Target, a DUF7668 domain-containing protein from Thermomonosporaceae (possibly one domain of the full protein): MLPEEGVNAVRVVVALLVRGDYEELETLTEGRRLSASDMAAALAGHDLLSPPEEAFGELEVTGAEQVSAGGRAFHVAFPLWTARDGRSALTLRLTVTEIMAGVWAADLDGIGP

Starting design, an antibody Fv: VH: EVQLQQSGPELVQPGASVKISCKTSGYTITVFDMHWVKQSHGKSLEWIGGISGSKGKASYKQSFKDKATLTVDKSSSTAYMELNSLTSEDSAVYYCATDIGEYWGQGTLVTVSA VL: DILLTQSPAILSVSPGERVSFSCRASQSVDVALHWFQQRINGSPRLLIEYAFIRYSGIPSRFSGSGSGTDFTLTINSVESEDIADYYCQQSQNTPRTFGSGTKLEIK

The two are predicted to dock like this:
Amino acid sequence: MLPEEGVNAVRVVVALLVRGDYEELETLTEGRRLSASDMAAALAGHDLLSPPEEAFGELEVTGAEQVSAGGRAFHVAFPLWTARDGRSALTLRLTVTEIMAGVWAADLDGIGP
Amino acid sequence: EVQLQQSGPELVQPGASVKISCKTSGYTITVFDMHWVKQSHGKSLEWIGGISGSKGKASYKQSFKDKATLTVDKSSSTAYMELNSLTSEDSAVYYCATDIGEYWGQGTLVTVSA
Amino acid sequence: DILLTQSPAILSVSPGERVSFSCRASQSVDVALHWFQQRINGSPRLLIEYAFIRYSGIPSRFSGSGSGTDFTLTINSVESEDIADYYCQQSQNTPRTFGSGTKLEIK
């Protein structure tokens, strides 16, 4: 199970995407997977909405693994909400990793159908 | 743009009930969780409860569980809060707000006269 | 219930000064701490979500920091329109709770 602090990492990423703060997201993820321009391109033509809170309780964990120092990493798929569709087919894919007890970091693996 | 329009002020007698409406525009209520908040004069904000706009499932702060009833009408994109068995301690401004508080209604003043 | 303690109750500053608002939680709320402004006769207005994310349309003079139990809202150069009450709110645990607020006064 992804702990609530890991779910909060997903909430922060989604909030930044909804705000269009792609450069801040790139900084937080150290540019490891998606750049700010990659995020902008993937979301072009979409007007994102903040999702209802129940969406975070229903996020899909697509994989889990142990990492060094006894931490865990979770692969997450999260549907994005758009003004046009509500719950859309556009999916945010993340890896959330426990970097120390109770402290989670996120990497953006991809945004797309 | 999202707007939340609440029903007008209420002056009621002790023991009565009141039903406050919160109509959403811009986006349909089904994309929000709707929360209700009480603010007594000179006091802080107090969360009453929340309701899923899509599923209509409500949760309540324990102290409001027998006082408040939350409902949603998807067809009119309107959330409702009914307060029952009113006393002077229920006199306050009541707000609706989306999710974590991105959008707020203008507030509804409820005054319970002695 | 998670108690949020805001301090001080009143801040009185001159225009252009830097001001900081404190919110301390009785137990960890991780980053699920949000800041609101409420002007006289107005509804609350979201300033900062998830401890540090500025909401759309909020001026860059507002910033937030902290995690766990100790959180700060900062206005780096106060303007006269910032006269208001400021509240923190946690959404980590049900029931959600608010701090008692800090009133900002401008001389």
């Amino acid at each position: 199970m992804l702990p609530e602090e890991g779910v909060n990492a997903v909430r922060v990423v989604v909030a930044l995407l909804v705000r269009g703060d792609y450069e801040e997201l790139e900084t937080l993820t150290e540019g490891r997977r998606l750049s700010a321009s990659d995020m902008a391109a993937a979301l072009a033509g979409h007007d994102l909405l903040s999702p209802p809170e129940e969406a975070f309780g229903e996020l899909e964990v697509t994989g889990a693994e142990q990492v060094s120092a006894g931490g865990r990493a979770f692969h997450v798929a999260f549907p994005l909400w758009t003004a046009r569709d509500g719950r859309s087919a556009l999916t945010l894919r993340l890896t959330v990793t426990e970097i120390m007890a109770g402290v989670w970091a996120a990497d953006l693996d991809g945004i797309g159908p | 743009e999202v707007q939340l329009q609440q029903s007008g002020p209420e002056l009621v007698q002790p023991g009565a009930s009141v039903k406050i409406s919160c109509k959403t525009s811009g986006y349909t209520i089904t994309v929000f969780d709707m929360h209700w908040v009480k603010q007594s004069h000179g006091k802080s904000l107090e969360w009453i409860g929340g309701i899923s706009g899509s599923k209509g499932k409500a949760s309540y702060k324990q102290s409001f569980k027998d006082k408040a009833t939350l409902t949603v009408d998807k067809s009119s994109s309107t959330a409702y809060m009914e307060l029952n068995s009113l006393t002077s301690e229920d006199s306050a401004v009541y707000y609706c707000a989306t999710d974590i508080g991105e959008y707020w209604g203008q507030g509804t003043l409820v005054t319970v006269s002695a | 219930d998670i108690l949020l303690t805001q301090s001080p109750a009143i801040l009185s500053v001159s225009p252009g000064e830097r001001v900081s608002f404190s919110c301390r939680a009785s137990q960890s709320v991780d980053v699920a701490l949000h800041w609101f402004q409420q002007r006289i006769n107005g509804s609350p207005r979201l300033l900062i979500e998830y401890a540090f994310i500025r909401y759309s349309g909020i001026p860059s003079r507002f910033s937030g920091s902290g995690s766990g139990t100790d959180f700060t809202l900062t206005i780096n150069s106060v303007e006269s329109e910032d006269i208001a009450d400021y509240y923190c709110q946690q959404s980590q645990n049900t029931p959600r709770t608010f701090g008692s607020g800090t009133k900002l006064e401008i001389k």

The site combines a helical face, from target Glu4 to Leu28, with an acidic stretch around Glu53, Glu54 and Glu58 and the loops bearing Leu49 and Trp81. Numbering runs sequentially along each chain, with no antibody scheme applied. All structures and binding changes described here are computational predictions, not observations.

In the starting design, the light chain covers the helical face, packing against target Arg11, Val12 and Leu16 and making polar contacts with Asn8 and Arg19. The heavy chain rests on target Leu49, Trp81 and Ala83, hydrogen-bonds to Glu54 and the backbone of Glu53, and forms a salt bridge with Glu58.

If heavy-chain S52D is tested, it should come out far behind the starting design. Ser52, in CDR-H2, hydrogen-bonds to target Glu54, whereas the Asp variant cannot be placed on the target with confidence. Its contacts are therefore unknown, but repulsion is a plausible cause, since Glu54 already has heavy-chain Asp33 nearby.

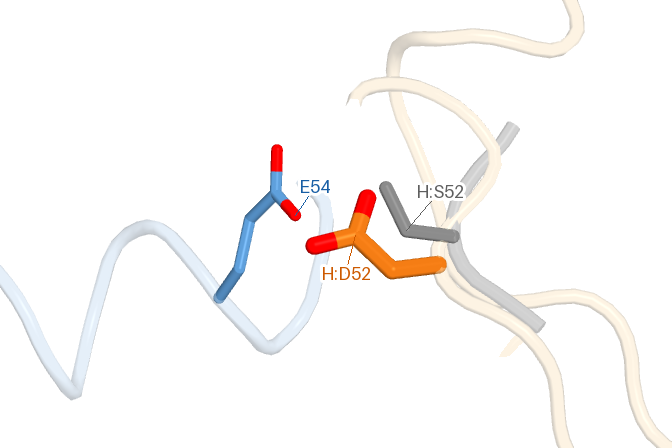
Heavy-chain S52D laid onto the starting pose beside target Glu54, with the old side chain gray, the new one orange and the target blue. Throughout, dashed lines are the polar contacts of just the one model drawn; the description keeps to bonds found in a majority of the models.

After heavy-chain V31F, the binder is predicted to bind more tightly. Val31, in CDR-H1, packs against target Trp81, while Phe lies against Leu49 and Gly86. Heavy-chain Asp33 also gains a hydrogen bond to the backbone of target Glu54. The larger hydrophobic side chain probably fills the space between the target loops more fully. V31F is carried forward in the best design so far.

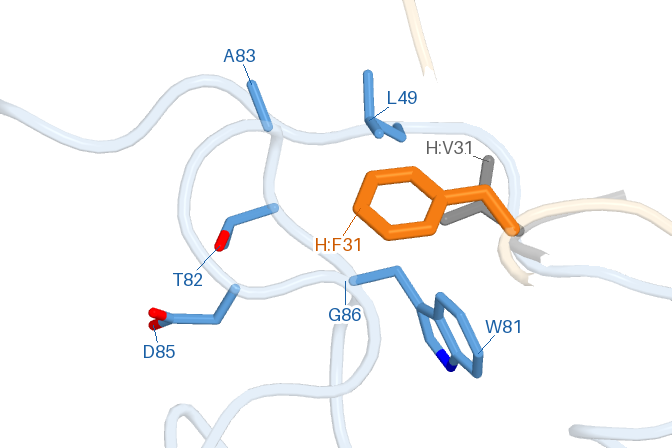
Heavy-chain V31F with target Leu49, Trp81, Thr82, Ala83, Asp85 and Gly86.

The heavy-chain K55D variant is predicted to lose strength against the best design so far. With Phe31 in place, Lys55 of CDR-H2 only grazes target Glu54 and Glu58, but Asp brings a negative charge close to Glu54. That charge reversal probably outweighs the new packing between heavy-chain Ile100 and target Glu53. Lys55 stays.

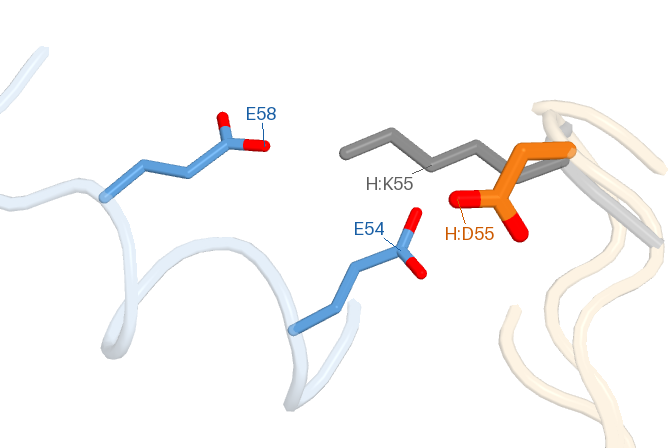
Heavy-chain K55D with target Glu54 and Glu58.

Heavy-chain F32I should come out about level with the best design so far. Either side chain at this CDR-H1 position only brushes target Pro52. Heavy-chain Phe31 picks up target Asp85, while heavy-chain Tyr27 loses Ala83 and the hydrogen bond from heavy-chain Asp33 to the Glu54 backbone disappears. These shifts bring no apparent benefit, and Phe32 is kept.

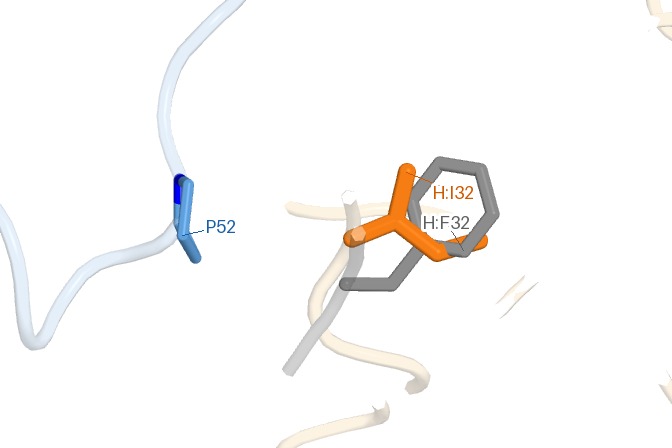
Heavy-chain F32I with target Pro52.

After light-chain R54S, the binder is expected to bind much as before. Arg and Ser at this CDR-L2 position both make only marginal contact with target Arg19, which suggests that the side chain contributes little to the interface. The substitution is not adopted.

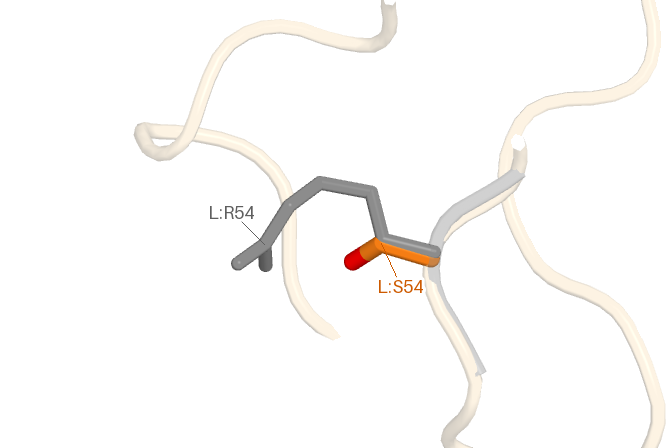
Light-chain R54S, with no target residue close enough to be drawn.

The modelled interaction of the heavy-chain F31A variant is far weaker than that of the best design so far. Phe31 packs against target Leu49 and Gly86, whereas Ala makes only glancing contact with Ser50 and Pro52. A methyl group is presumably too small to span the gap to the target loops. Phe31 remains.

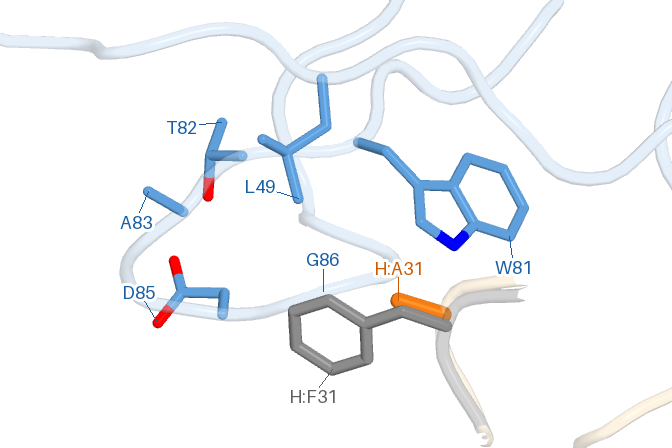
Heavy-chain F31A with target Leu49, Trp81, Thr82, Ala83, Asp85 and Gly86.

If light-chain F52I is tested, it should fall far behind the best design so far. Phe52, in CDR-L2, packs against target Val12, and Ile holds no consistent contact with the target. Ile is hydrophobic too, but its shorter, branched shape probably cannot cover the helix surface as a flat ring does. Phe52 is retained.

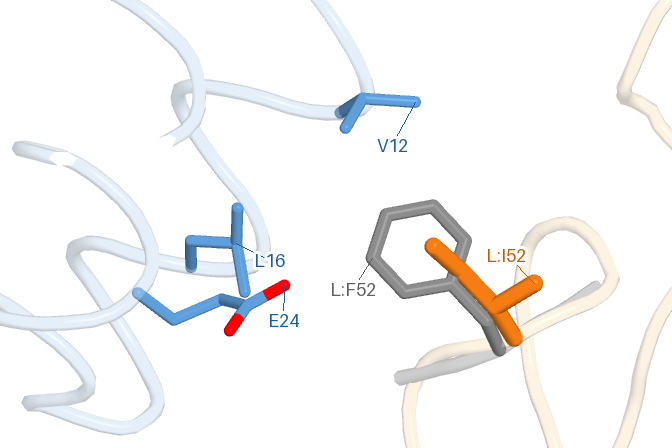
Light-chain F52I with target Val12, Leu16 and Glu24.

With heavy-chain D99F, the binder is predicted to bind about as well as before. Asp99, in CDR-H3, sits at the edge of contact with target Pro51, Pro52 and Glu53, and Phe packs against Ser50, Pro51 and Pro52. Heavy-chain Phe31 also reaches target Asp85, but heavy-chain Asp33 loses its hydrogen bond to the Glu54 backbone. The gains and the loss may cancel, and D99F is set aside.

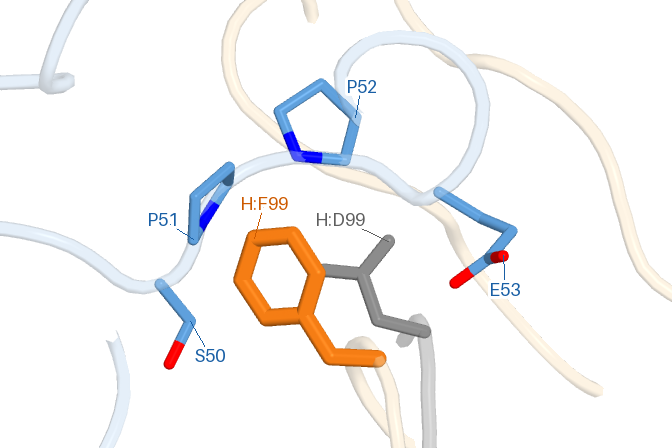
Heavy-chain D99F with target Ser50, Pro51, Pro52 and Glu53.

The light-chain F52L variant is expected to lose strength against the best design so far. Like Ile, Leu gives up the packing on target Val12 and finds no stable contact in its place, though the predicted loss is smaller. Hydrophobicity alone appears insufficient here, so Phe52 stays.

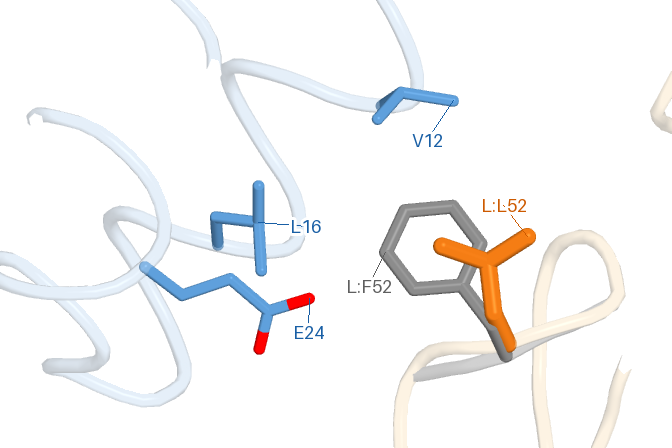
Light-chain F52L with target Val12, Leu16 and Glu24.

Heavy-chain S52T should finish roughly even with the best design so far. Ser52 hydrogen-bonds to target Glu54, while Thr packs against that residue instead. The hydrogen bond thus seems replaceable, which supports charge as the explanation for the Asp result. Ser52 is kept.

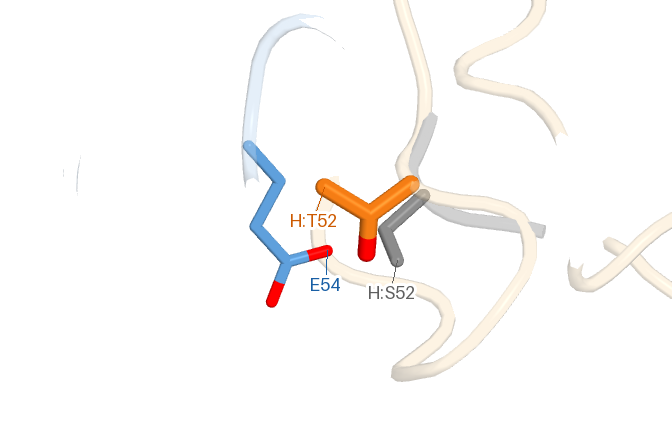
Heavy-chain S52T with target Glu54.

After light-chain D30P, the binder is predicted to bind far more loosely. Asp30, in CDR-L1, packs against target Glu5 and Asn8 and hydrogen-bonds to Asn8. The Pro variant yields no reliable binding pose, so the cause is uncertain. Pro cannot make that side-chain hydrogen bond, and its constrained backbone may also distort the loop. Asp30 remains.

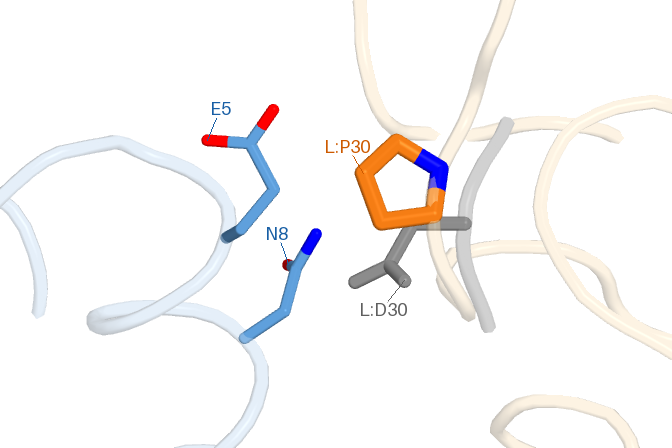
Light-chain D30P with target Glu5 and Asn8.

The heavy-chain D99N variant is predicted to gain strength over the best design so far. Where Asp only skims target Pro51, Pro52 and Glu53, Asn hydrogen-bonds to the backbone of Pro51. Light-chain Tyr50 also gains a hydrogen bond to target Glu53, and heavy-chain Phe31 adds packing on Asp85.

Asn is about the size of Asp, but it is neutral and its amide can donate to a backbone carbonyl. Since Phe also removes the charge without a predicted gain, the small size and the donor group probably matter as well. Heavy-chain V31F/D99N becomes the best design so far.

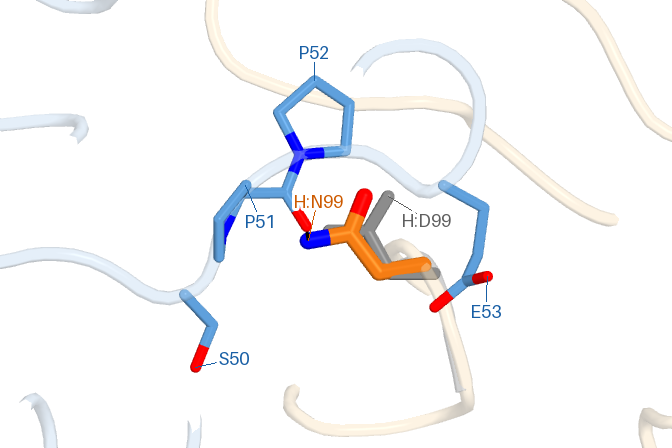
Heavy-chain D99N with target Ser50, Pro51, Pro52 and Glu53.

If light-chain F52Y is tested, it should come out about level with the best design so far. Phe52 now packs against target Val12, Glu24 and Leu28. Tyr touches these and Leu16 only lightly, and light-chain Ser56 loses its hydrogen bond to target Arg19. The contacts do not explain why the prediction holds up, but comparison with Ile and Leu suggests that an aromatic ring is what counts. Phe52 is retained.

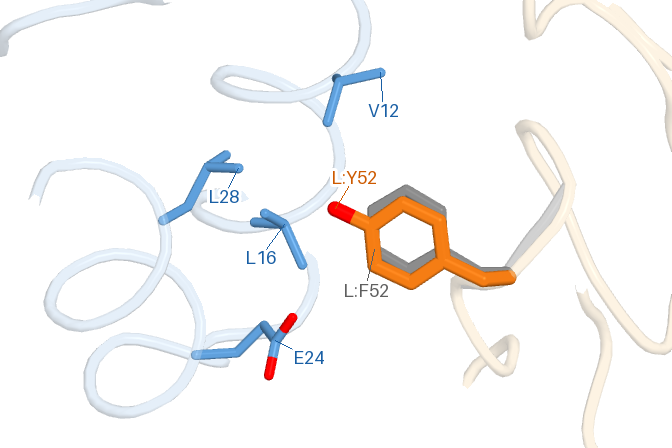
Light-chain F52Y with target Val12, Leu16, Glu24 and Leu28.

After heavy-chain S52Y, the computed binding is much as before. Tyr trades the serine's hydrogen bond to target Glu54 for packing on Pro52 and Glu54, and heavy-chain Asn99 gains a hydrogen bond to the backbone of target Ser50. With both Thr and Tyr tolerated, this position seems more sensitive to negative charge than to size. Ser52 stays.

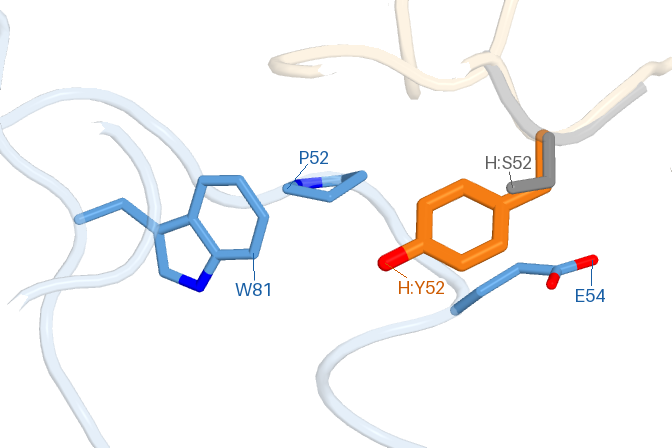
Heavy-chain S52Y with target Pro52, Glu54 and Trp81.

The light-chain Y50F variant is expected to keep about the strength of the best design so far. Tyr50, in CDR-L2, packs against target Arg11, Val12 and Ala15 and hydrogen-bonds to Glu53. Phe preserves the packing but lacks the hydroxyl, so that bond probably adds little and is unlikely to account for the D99N gain. Tyr50 is kept.

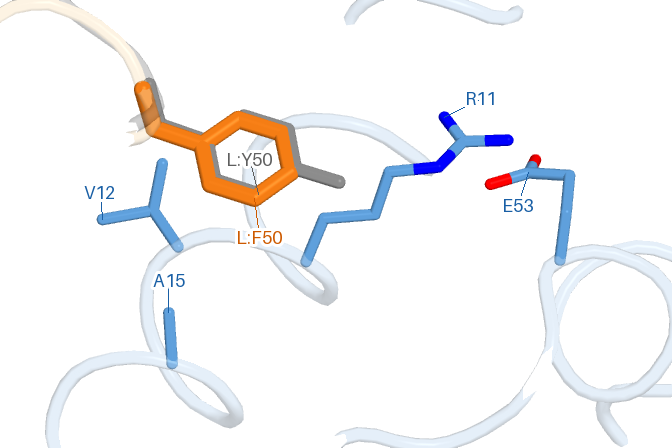
Light-chain Y50F with target Arg11, Val12, Ala15 and Glu53.

Light-chain R96Y should run about even with the best design so far. Arg96, in CDR-L3, is only just in contact with target Glu53, as is Tyr. The hydrogen bond between light-chain Tyr50 and Glu53 is lost, again with no evident cost. The positive charge seems too peripheral to matter much, and R96Y is not carried forward.

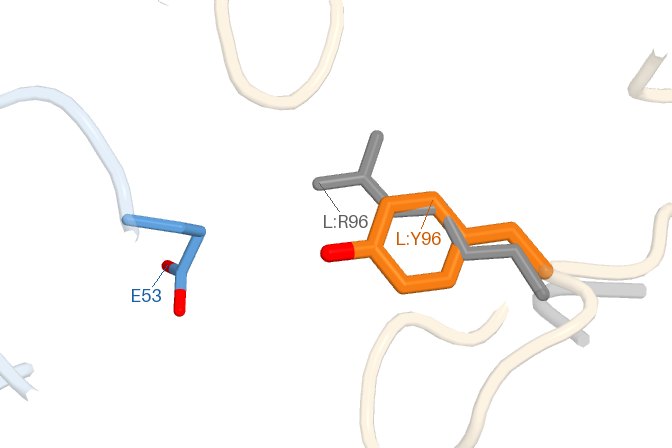
Light-chain R96Y with target Glu53.

With light-chain Y50L, the binder is expected to bind about as tightly as before. Leu keeps the packing on target Arg11 and Val12 but loses Ala15 and the hydrogen bond to Glu53. Light-chain Val31 gains contact with target Asn8, while light-chain Phe52 loses Glu24 and Leu28 and light-chain Ser56 loses its bond to Arg19. Tyr, Phe and Leu all cover Arg11 and Val12, which may be the main requirement here. Tyr50 remains.

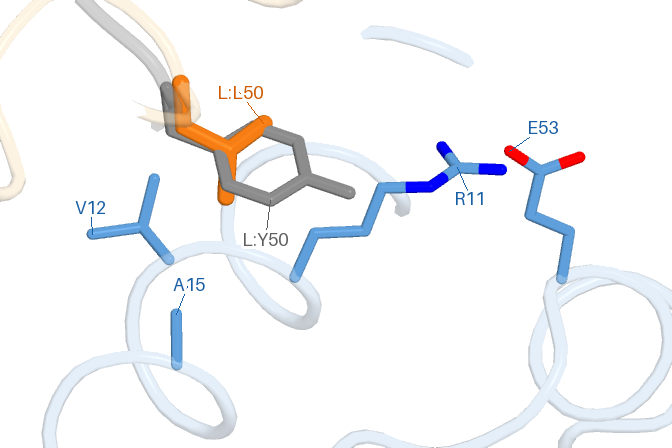
Light-chain Y50L with target Arg11, Val12, Ala15 and Glu53.

The modelled interaction of the heavy-chain F31L variant roughly matches that of the best design so far. Phe31 packs against target Leu49, Asp85 and Gly86, while Leu rests on Trp81. Val also contacts Trp81 yet ranks below Phe, so the contacts alone do not explain the result. Taken with Ala, the series suggests a need for hydrophobic bulk, aromatic or not. Phe31 stays.

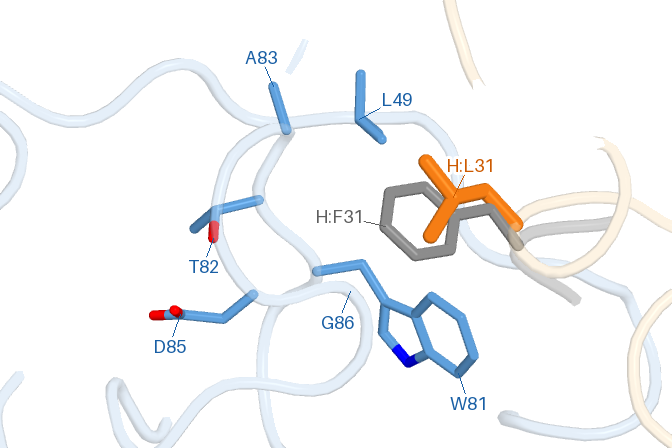
Heavy-chain F31L with target Leu49, Trp81, Thr82, Ala83, Asp85 and Gly86.

The best design overall carries heavy-chain V31F/D99N and an unchanged light chain. Its interface is modelled with confidence, and it is predicted to bind far better than the starting design.

Final design: VH: EVQLQQSGPELVQPGASVKISCKTSGYTITFFDMHWVKQSHGKSLEWIGGISGSKGKASYKQSFKDKATLTVDKSSSTAYMELNSLTSEDSAVYYCATNIGEYWGQGTLVTVSA VL: DILLTQSPAILSVSPGERVSFSCRASQSVDVALHWFQQRINGSPRLLIEYAFIRYSGIPSRFSGSGSGTDFTLTINSVESEDIADYYCQQSQNTPRTFGSGTKLEIK

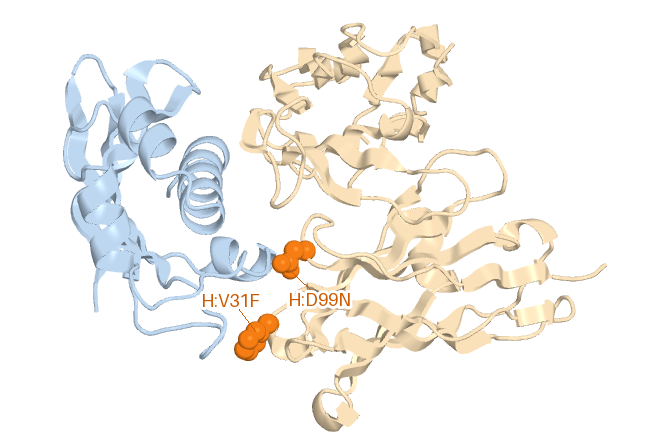
The final complex, with the target pale blue, the binder pale orange and the side chains of heavy-chain Phe31 and Asn99 as orange spheres.

Against this target, the predictions favor a large hydrophobic side chain, Phe or Leu, at heavy-chain position 31, facing the Leu49 and Trp81 loops. At heavy-chain position 99 they favor Asn, a small neutral donor that reaches the backbone of target Pro51. On the helical face they favor an aromatic ring at light-chain position 52 and a sizeable side chain at light-chain position 50, where Tyr, Phe or Leu can cover target Arg11 and Val12. Light-chain Asp30 is worth keeping beside target Asn8, although Pro is the only alternative examined. Heavy-chain position 32 and light-chain positions 54 and 96 appear more permissive, each on the evidence of a single substitution.

The predictions argue against new negative charge near target Glu54, at heavy-chain position 52 or 55. They also disfavor small side chains at heavy-chain position 31, Ile or Leu at light-chain position 52, and Pro at light-chain position 30.